Biochemist: What are we starting from, and how does it sit on the target?

The target is the N-terminal domain of CinA from Bacillota: MRAEIIAVGTELLLGQIVNTNAQYLSRQLASMGIDVYYQTVVGDNMDRLQEALRLSSSRADIVLLSGGLGPTQDDLTKDALASFLGRSIHIDRIAMDRIERFFMDRGVVMTENNRRQALAVEGGTPLPNETGLAVGNAITHEDTHYIVLPGPPKELIPMFEQEAKHGCYSMY

The starting design is a 66-residue minibinder: MSLEEQIKEIFRQAIERAPPELKDQIHRALVRWLLHAPDGDLEAQAAELRAALEAEDWAVFLKYAQ

Co-folded model of the target and the binder:
Amino acid sequence: MRAEIIAVGTELLLGQIVNTNAQYLSRQLASMGIDVYYQTVVGDNMDRLQEALRLSSSRADIVLLSGGLGPTQDDLTKDALASFLGRSIHIDRIAMDRIERFFMDRGVVMTENNRRQALAVEGGTPLPNETGLAVGNAITHEDTHYIVLPGPPKELIPMFEQEAKHGCYSMY
Amino acid sequence: MSLEEQIKEIFRQAIERAPPELKDQIHRALVRWLLHAPDGDLEAQAAELRAALEAEDWAVFLKYAQ
Repeated sequence: MRAEIIAVGTELLLGQIVNTNAQYLSRQLASMGIDVYYQTVVGDNMDRLQEALRLSSSRADIVLLSGGLGPTQDDLTKDALASFLGRSIHIDRIAMDRIERFFMDRGVVMTENNRRQALAVEGGTPLPNETGLAVGNAITHEDTHYIVLPGPPKELIPMFEQEAKHGCYSMY
Repeated sequence: MSLEEQIKEIFRQAIERAPPELKDQIHRALVRWLLHAPDGDLEAQAAELRAALEAEDWAVFLKYAQ
């Protein structure tokens, strides 16, 4: 069983932050007996992200994507994965209700772009985010498993531990 | 007004005054502060952010989005 990690973010390419997520995920996968031969860092660009997906899908059973799930125009990960798989995207109602409640409870105006954090890929399983707003996704397509995780470590680590890790085991 | 409410108000004013291309990122910084507020001195954070607002130093707000 092979996995690949695709870390999405221009800040990673520019060396503004350290890619601690790839370190964390690689250690977790090793403890599960899952081989990792490639790690990729890619910027917030549709064509380059789809090329990374094409390469990873050709040589891995599990593709872990981290980052690019925020509310901005540069948060492209779900759009790129959906386009790559030929699937639509939609608003996950549970995630959207949670986002709306977060802003309501705190008296902060929700900008319309925050709805993007509730996007889910057709046919996937939403992964609840208990420490942030962006919902994760787990999708199986043609025997490849795609797991989409938020970029902040405080969001990624709990989501992987609580929601995504089980999907990796089920492939045994 | 609590320090937390003061910081929220400083962010609101920054979002209103900032250049259009930065408003969404400052809003994201506020959201991240609310979710993941770092361990630290809220008085120091409020003082830093208030000075940044007066100086229109938007980079200070954007560091909270990281």

Structural biologist: The structures and all effects on binding here are computed predictions, not measurements. The binder leans mainly on its second helix. Its H27, L30, V31, L34 and L35 cover a largely nonpolar target patch around F102, F103 and V108. At one end, binder D24 hydrogen-bonds to target N113; at the other, binder H36 hydrogen-bonds to target E155. From the first helix, K8 reaches the backbone of target R106.

Biochemist: Each round mutates the best design so far, the parent. What do R28→Q and R32→Q do in the second helix?

Structural biologist: They score above the start, giving a new parent. R28 only grazes target P71, T72 and D75, whereas Q28 settles against P71. Q32 largely gives up the arginine's contact with target P152. Shorter, neutral side chains may suit this stretch, but neither mutation can take the credit alone.

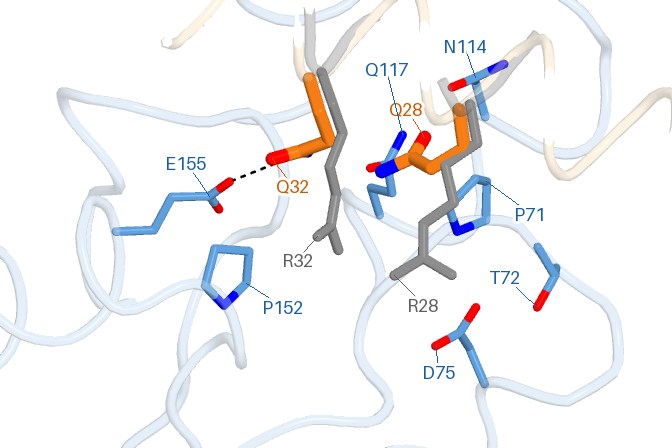
R28→Q and R32→Q near target P71, T72 and P152, with old side chains gray, new ones orange and target residues blue. Dashes in these pictures mark polar contacts in a single prediction; the text follows the consensus of the predictions, so the two can differ.

Biochemist: What about L35→S, further along that helix?

Structural biologist: It ranks lower, so leucine stays. Leucine spans target F102 and G132, while serine reaches only F102. A small polar group probably leaves too much of that surface uncovered.

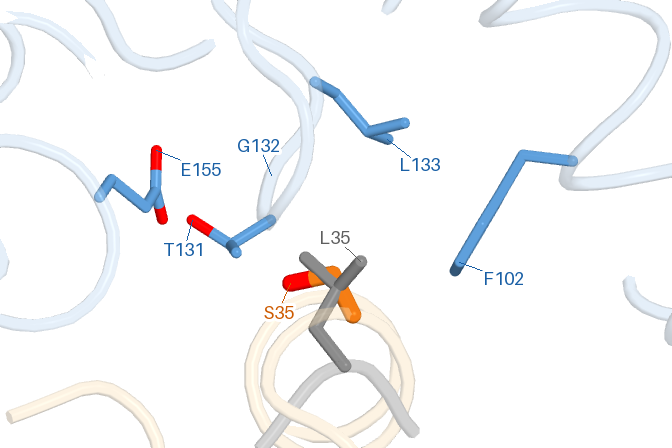
L35→S beside target F102, G132 and L133.

Biochemist: And L34→Q, with Q66→K at the binder's tail?

Structural biologist: That pair scores far below the parent. L34 rests on target F102 and R106, and Q66 just brushes target I17. The variant cannot be placed reliably. Losing the nonpolar leucine is a plausible cause, though this round doesn't isolate it.

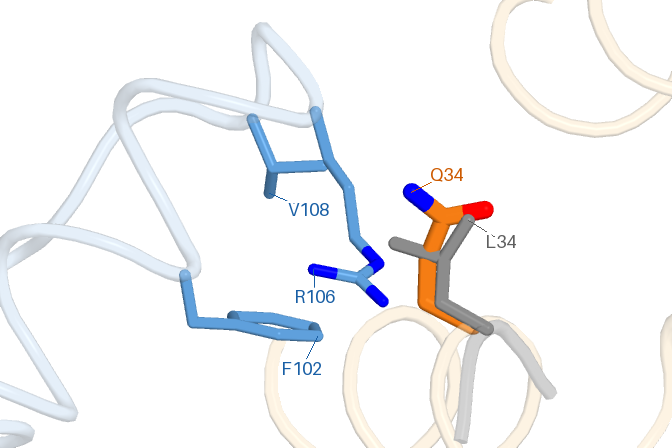
L34→Q with target F102, R106 and V108.

Biochemist: How does H27→Y fare?

Structural biologist: It ranks lower. Tyrosine keeps histidine's hydrogen bond to the backbone of target V109 and adds bonds to N114 and the T111 backbone, but stops packing against F103. Despite some gains elsewhere, binder V31 loses target F102, and binder H36 loses its K154 contact and E155 bond. The larger ring may shift the whole helix.

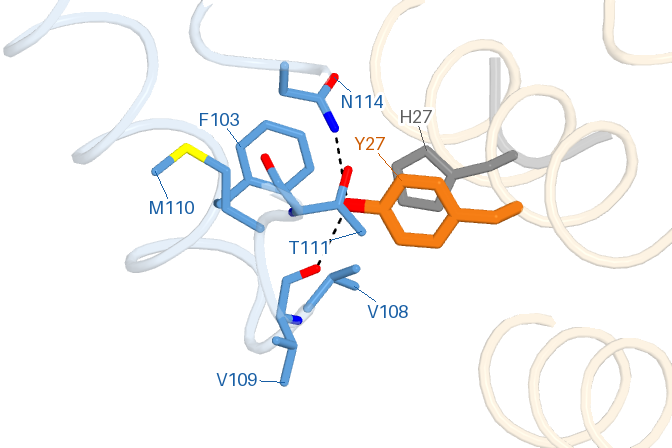
H27→Y among target F103, V109, T111 and N114.

Biochemist: Suppose H27→D comes with H36→Y.

Structural biologist: The design falls far below the parent. D27 bonds to target T111 and N114 but gives up F103 and the V109 backbone. Y36 retains the parent's contacts with target K154 and the T131 backbone, yet loses E155. Either set of losses could matter.

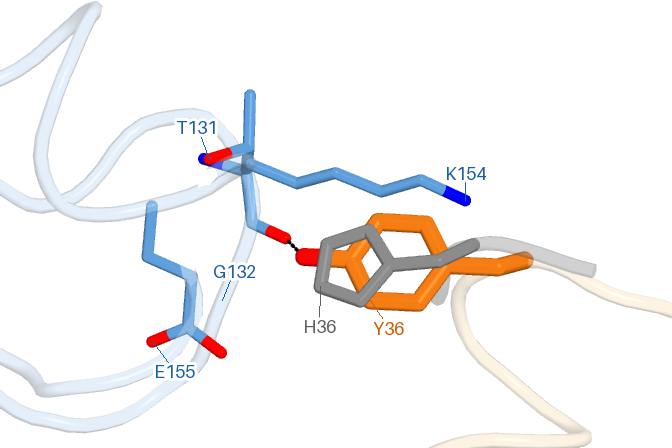
H36→Y near target T131, K154 and E155.

Biochemist: What happens with L34→P alone?

Structural biologist: It ranks far lower, with no dependable placement on the target. Proline lacks the backbone NH that a helix uses for hydrogen bonding, so it probably distorts this one while also removing leucine's packing against target F102 and R106.

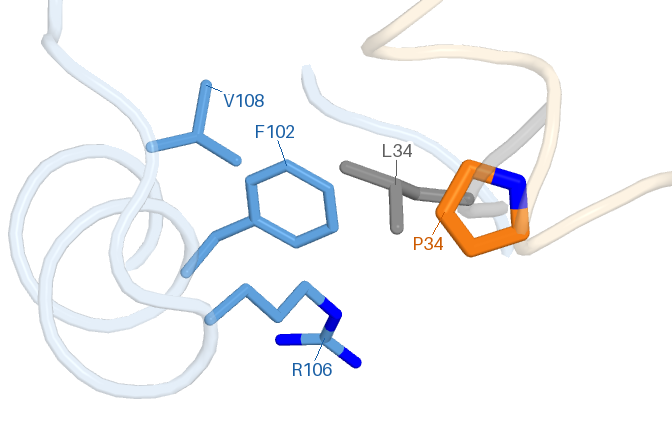
L34→P, laid onto the parent's pose, beside target F102, R106 and V108.

Biochemist: And V31→W, in the middle of the helix?

Structural biologist: That scores far below the parent. Valine sits against target F102 and F103. Tryptophan also reaches P71, Q117 and L133 and bonds to N114, but binder L34 loses F102 and binder H36 loses its E155 bond. Its bulk seems to prop its neighbours away from the target.

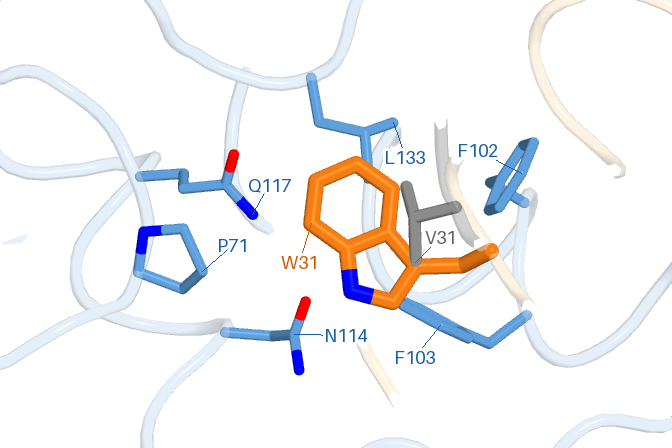
V31→W among target P71, F102, F103, N114, Q117 and L133.

Biochemist: What comes of H27→Q with L35→F?

Structural biologist: Together they rank lower. Q27 preserves histidine's contacts and adds a bond to target N114, while F35 extends leucine's reach to target T131 and L133. However, the bond from binder H36 to E155 disappears again, which may outweigh those local gains.

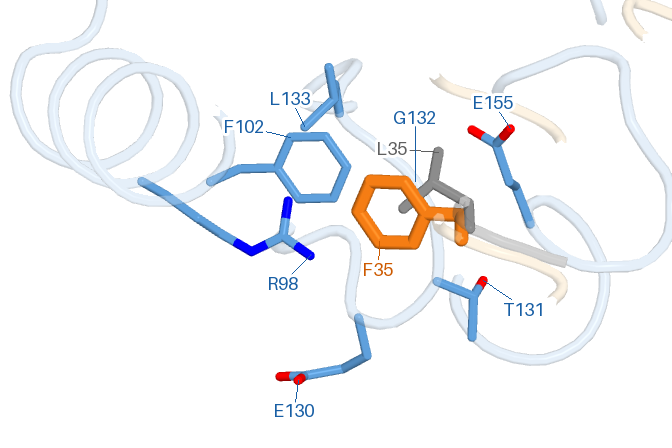
L35→F beside target F102, T131, G132 and L133.

Biochemist: How about K8→Q and H27→R?

Structural biologist: They score far below the parent. Q8 loses lysine's bond to the target R106 backbone. R27 merely skims target V109 and T111, without histidine's backbone bond or F103 packing. Both positions lose contacts, so the blame can't be divided.

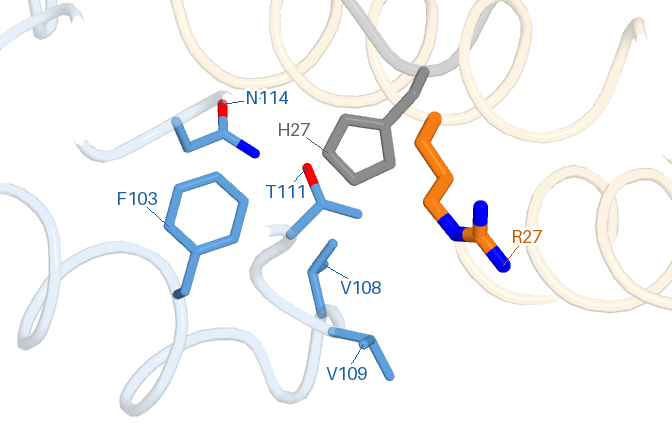
H27→R near target F103, V109 and T111.

Biochemist: And the neighbouring mutations L34→R and L35→I?

Structural biologist: That round ranks far lower, and the binder's position is uncertain. Both leucines normally touch target F102. Arginine would bring positive charge close to target R106, and isoleucine branches nearer the backbone than leucine, but these are only possible explanations.

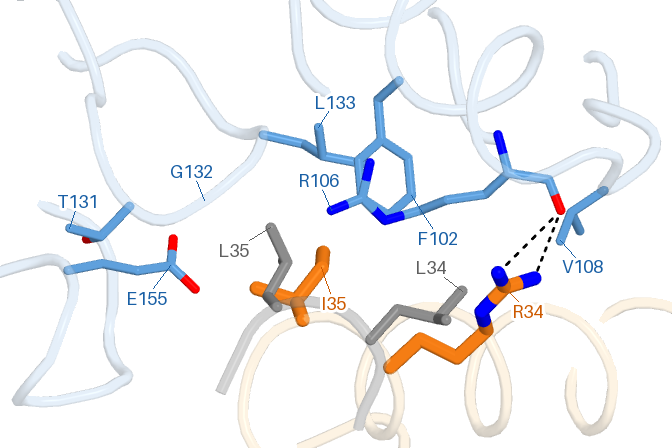
L34→R and L35→I with target F102, R106 and G132.

Biochemist: What does Q28→Y do alongside L35→R?

Structural biologist: The pair lands far below the parent. Q28 on target P71 gives way to a bulky ring, and L35 on F102 and G132 to a long, charged chain. Either might fit poorly, but there is no trustworthy arrangement to inspect.

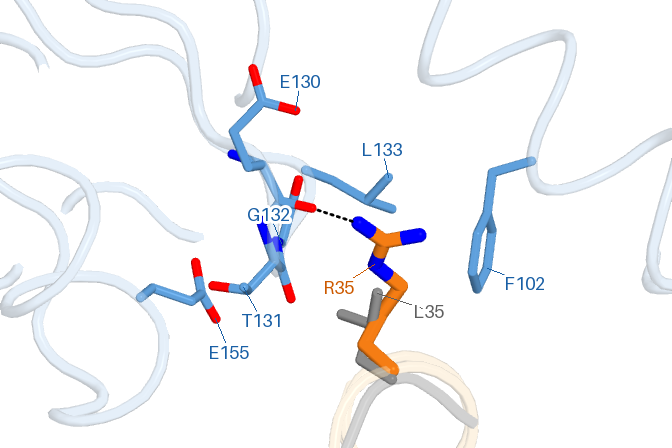
L35→R near target F102, G132 and L133.

Biochemist: What if the mutations are H27→I and H36→W?

Structural biologist: The design ranks far lower and has no reliable docking position. Isoleucine's side chain cannot bond to the target V109 backbone, and tryptophan may be too large for histidine's place beside target K154 and E155.

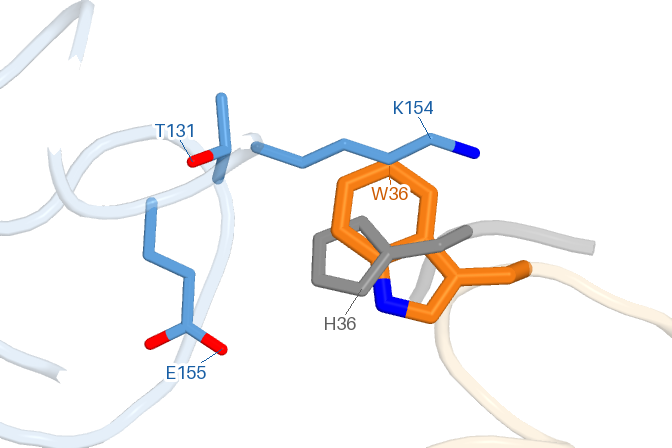
H36→W beside target T131, K154 and E155.

Biochemist: And D24→K with L35→Y?

Structural biologist: These also score far below the parent, leaving the complex poorly defined. In this parent D24 only grazes target N113, while L35 rests on F102 and G132. That makes position 35 the likelier cause, although the charge reversal could contribute.

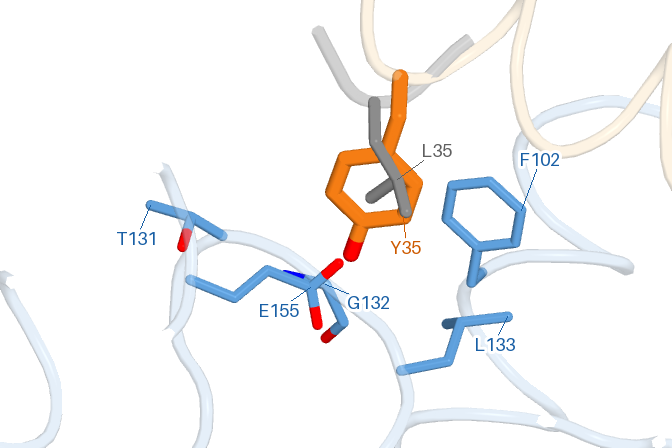
L35→Y with target F102, T131 and G132.

Biochemist: Where do L34→E and H36→N rank?

Structural biologist: Lower than the parent. E34 still lies against target F102 and R106, adds V108, and forms a salt bridge with R106. N36 bonds to target K154 but loses T131 and E155. The acid looks compatible with its surroundings, so the cost may lie at position 36, though neither mutation is isolated.

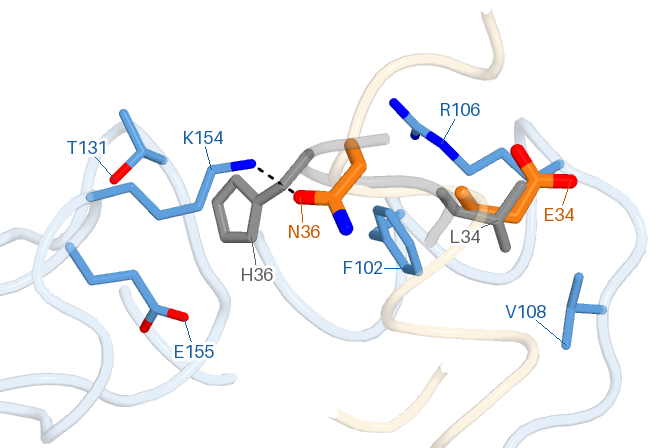
L34→E and H36→N with target F102, R106, K154 and E155.

Biochemist: What about V31→T?

Structural biologist: It scores about level with the parent, and valine is retained. Threonine has nearly the same shape and touches the same target F102 and F103. Set beside the tryptophan result, this suggests that size matters more here than being strictly nonpolar.

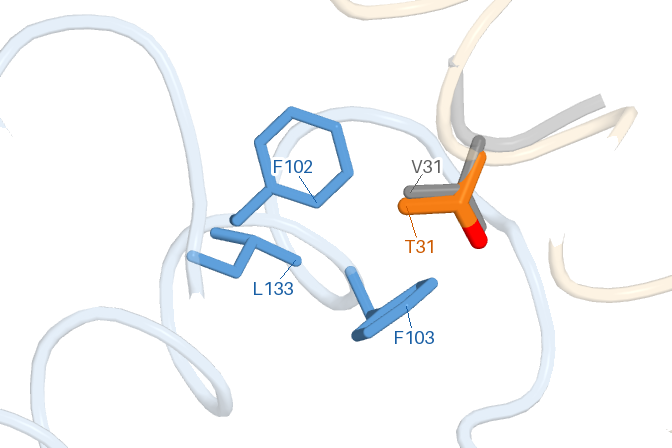
V31→T beside target F102, F103 and L133.

Biochemist: And L35→Y by itself?

Structural biologist: It ranks far lower, even without D24→K. Tyrosine keeps target F102 and G132, adds T131 and L133, and bonds to R98 and the backbones of E130 and G132. Yet binder H36 loses its E155 bond, as in the round with F35. An aromatic ring here may displace that neighbour.

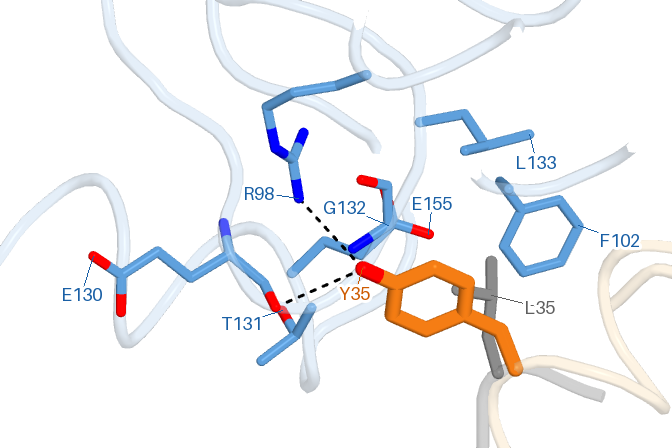
L35→Y among target R98, F102, E130, G132 and E155.

Biochemist: What do P38→A, in a loop, and A52→G, in the third helix, do?

Structural biologist: They score above the parent, and both are carried forward. Neither position has a consistent contact with the target before or after, and binder L34 loses its packing against target R106. The contacts don't explain this gain.

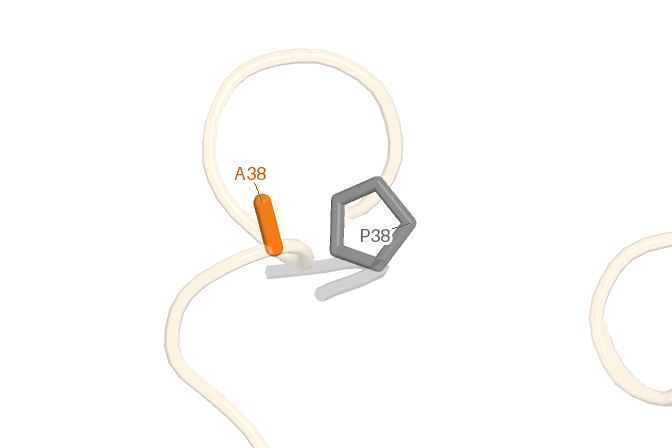
P38→A, with no target residue near enough to be drawn.

Biochemist: How does Q25→H fare, early in the second helix?

Structural biologist: It ranks higher and becomes the parent. Glutamine has no lasting target contact, whereas histidine lies against T72 and hydrogen-bonds to D74 in a target loop. It probably helps by extending the interface without disturbing the existing contacts.

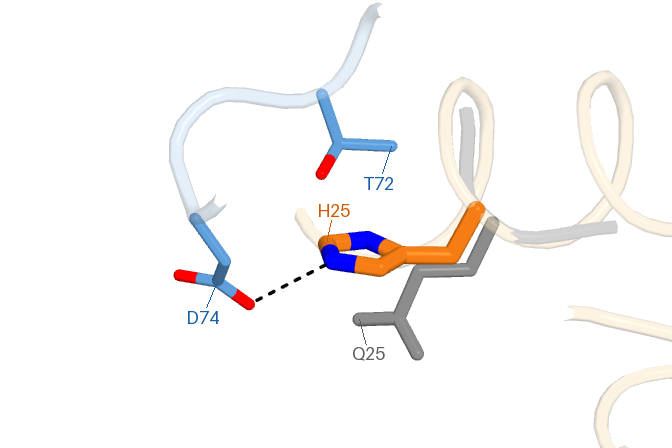
Q25→H beside target T72 and D74.

Biochemist: And L34→M with L35→I?

Structural biologist: They score far below the parent, with no credible placement. In this parent L34 touches target F102 and, once more, R106, while L35 covers F102 and G132. Both replacements are nonpolar, so shape apparently matters for at least one of these positions.

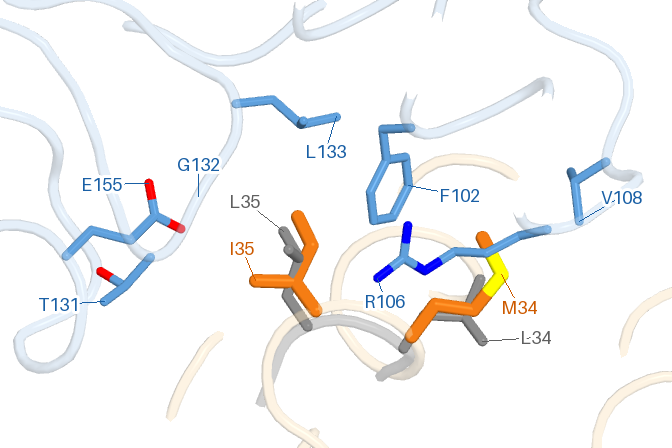
L34→M and L35→I near target F102, R106 and G132.

Biochemist: Which design comes out best overall?

Structural biologist: The one carrying Q25→H, R28→Q, R32→Q, P38→A and A52→G. It ranks far higher than the start, and its interface is predicted with confidence.

Its sequence is: MSLEEQIKEIFRQAIERAPPELKDHIHQALVQWLLHAADGDLEAQAAELRAGLEAEDWAVFLKYAQ

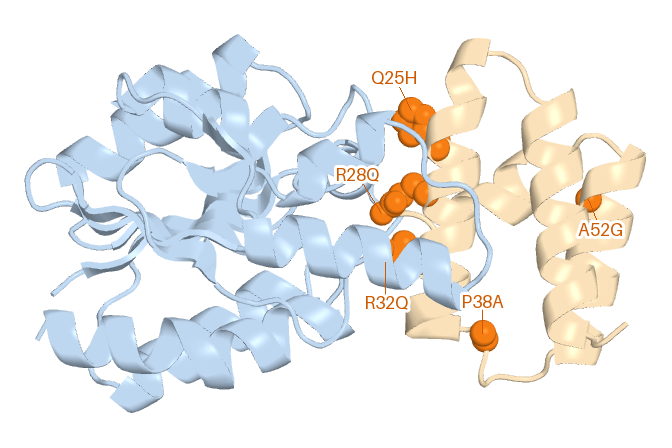
The whole final complex, with the target pale blue, the binder pale orange and side chains that differ from the start as orange spheres.

Biochemist: So what does this target want from a binder?

Structural biologist: The predictions favor a helix with modestly sized side chains over target F102, F103 and V108: leucines at binder positions 30, 34 and 35, and a compact valine or threonine at 31. Histidines flank that core, with H25 bonding to target D74, H27 to the V109 backbone and H36 to E155. Binder Q28 rests on target P71, while K8 and D24 add bonds to the R106 backbone and N113.

They disfavor proline at 34, tryptophan at 31, and serine or tyrosine at 35. Every variant replacing H27, L34, L35 or H36 ranks lower, though many carry another mutation too. Above all, the predictions favor adding contacts at the edge while preserving the core, since designs that gain contacts but lose the bond from H36 to E155 consistently score below their parent.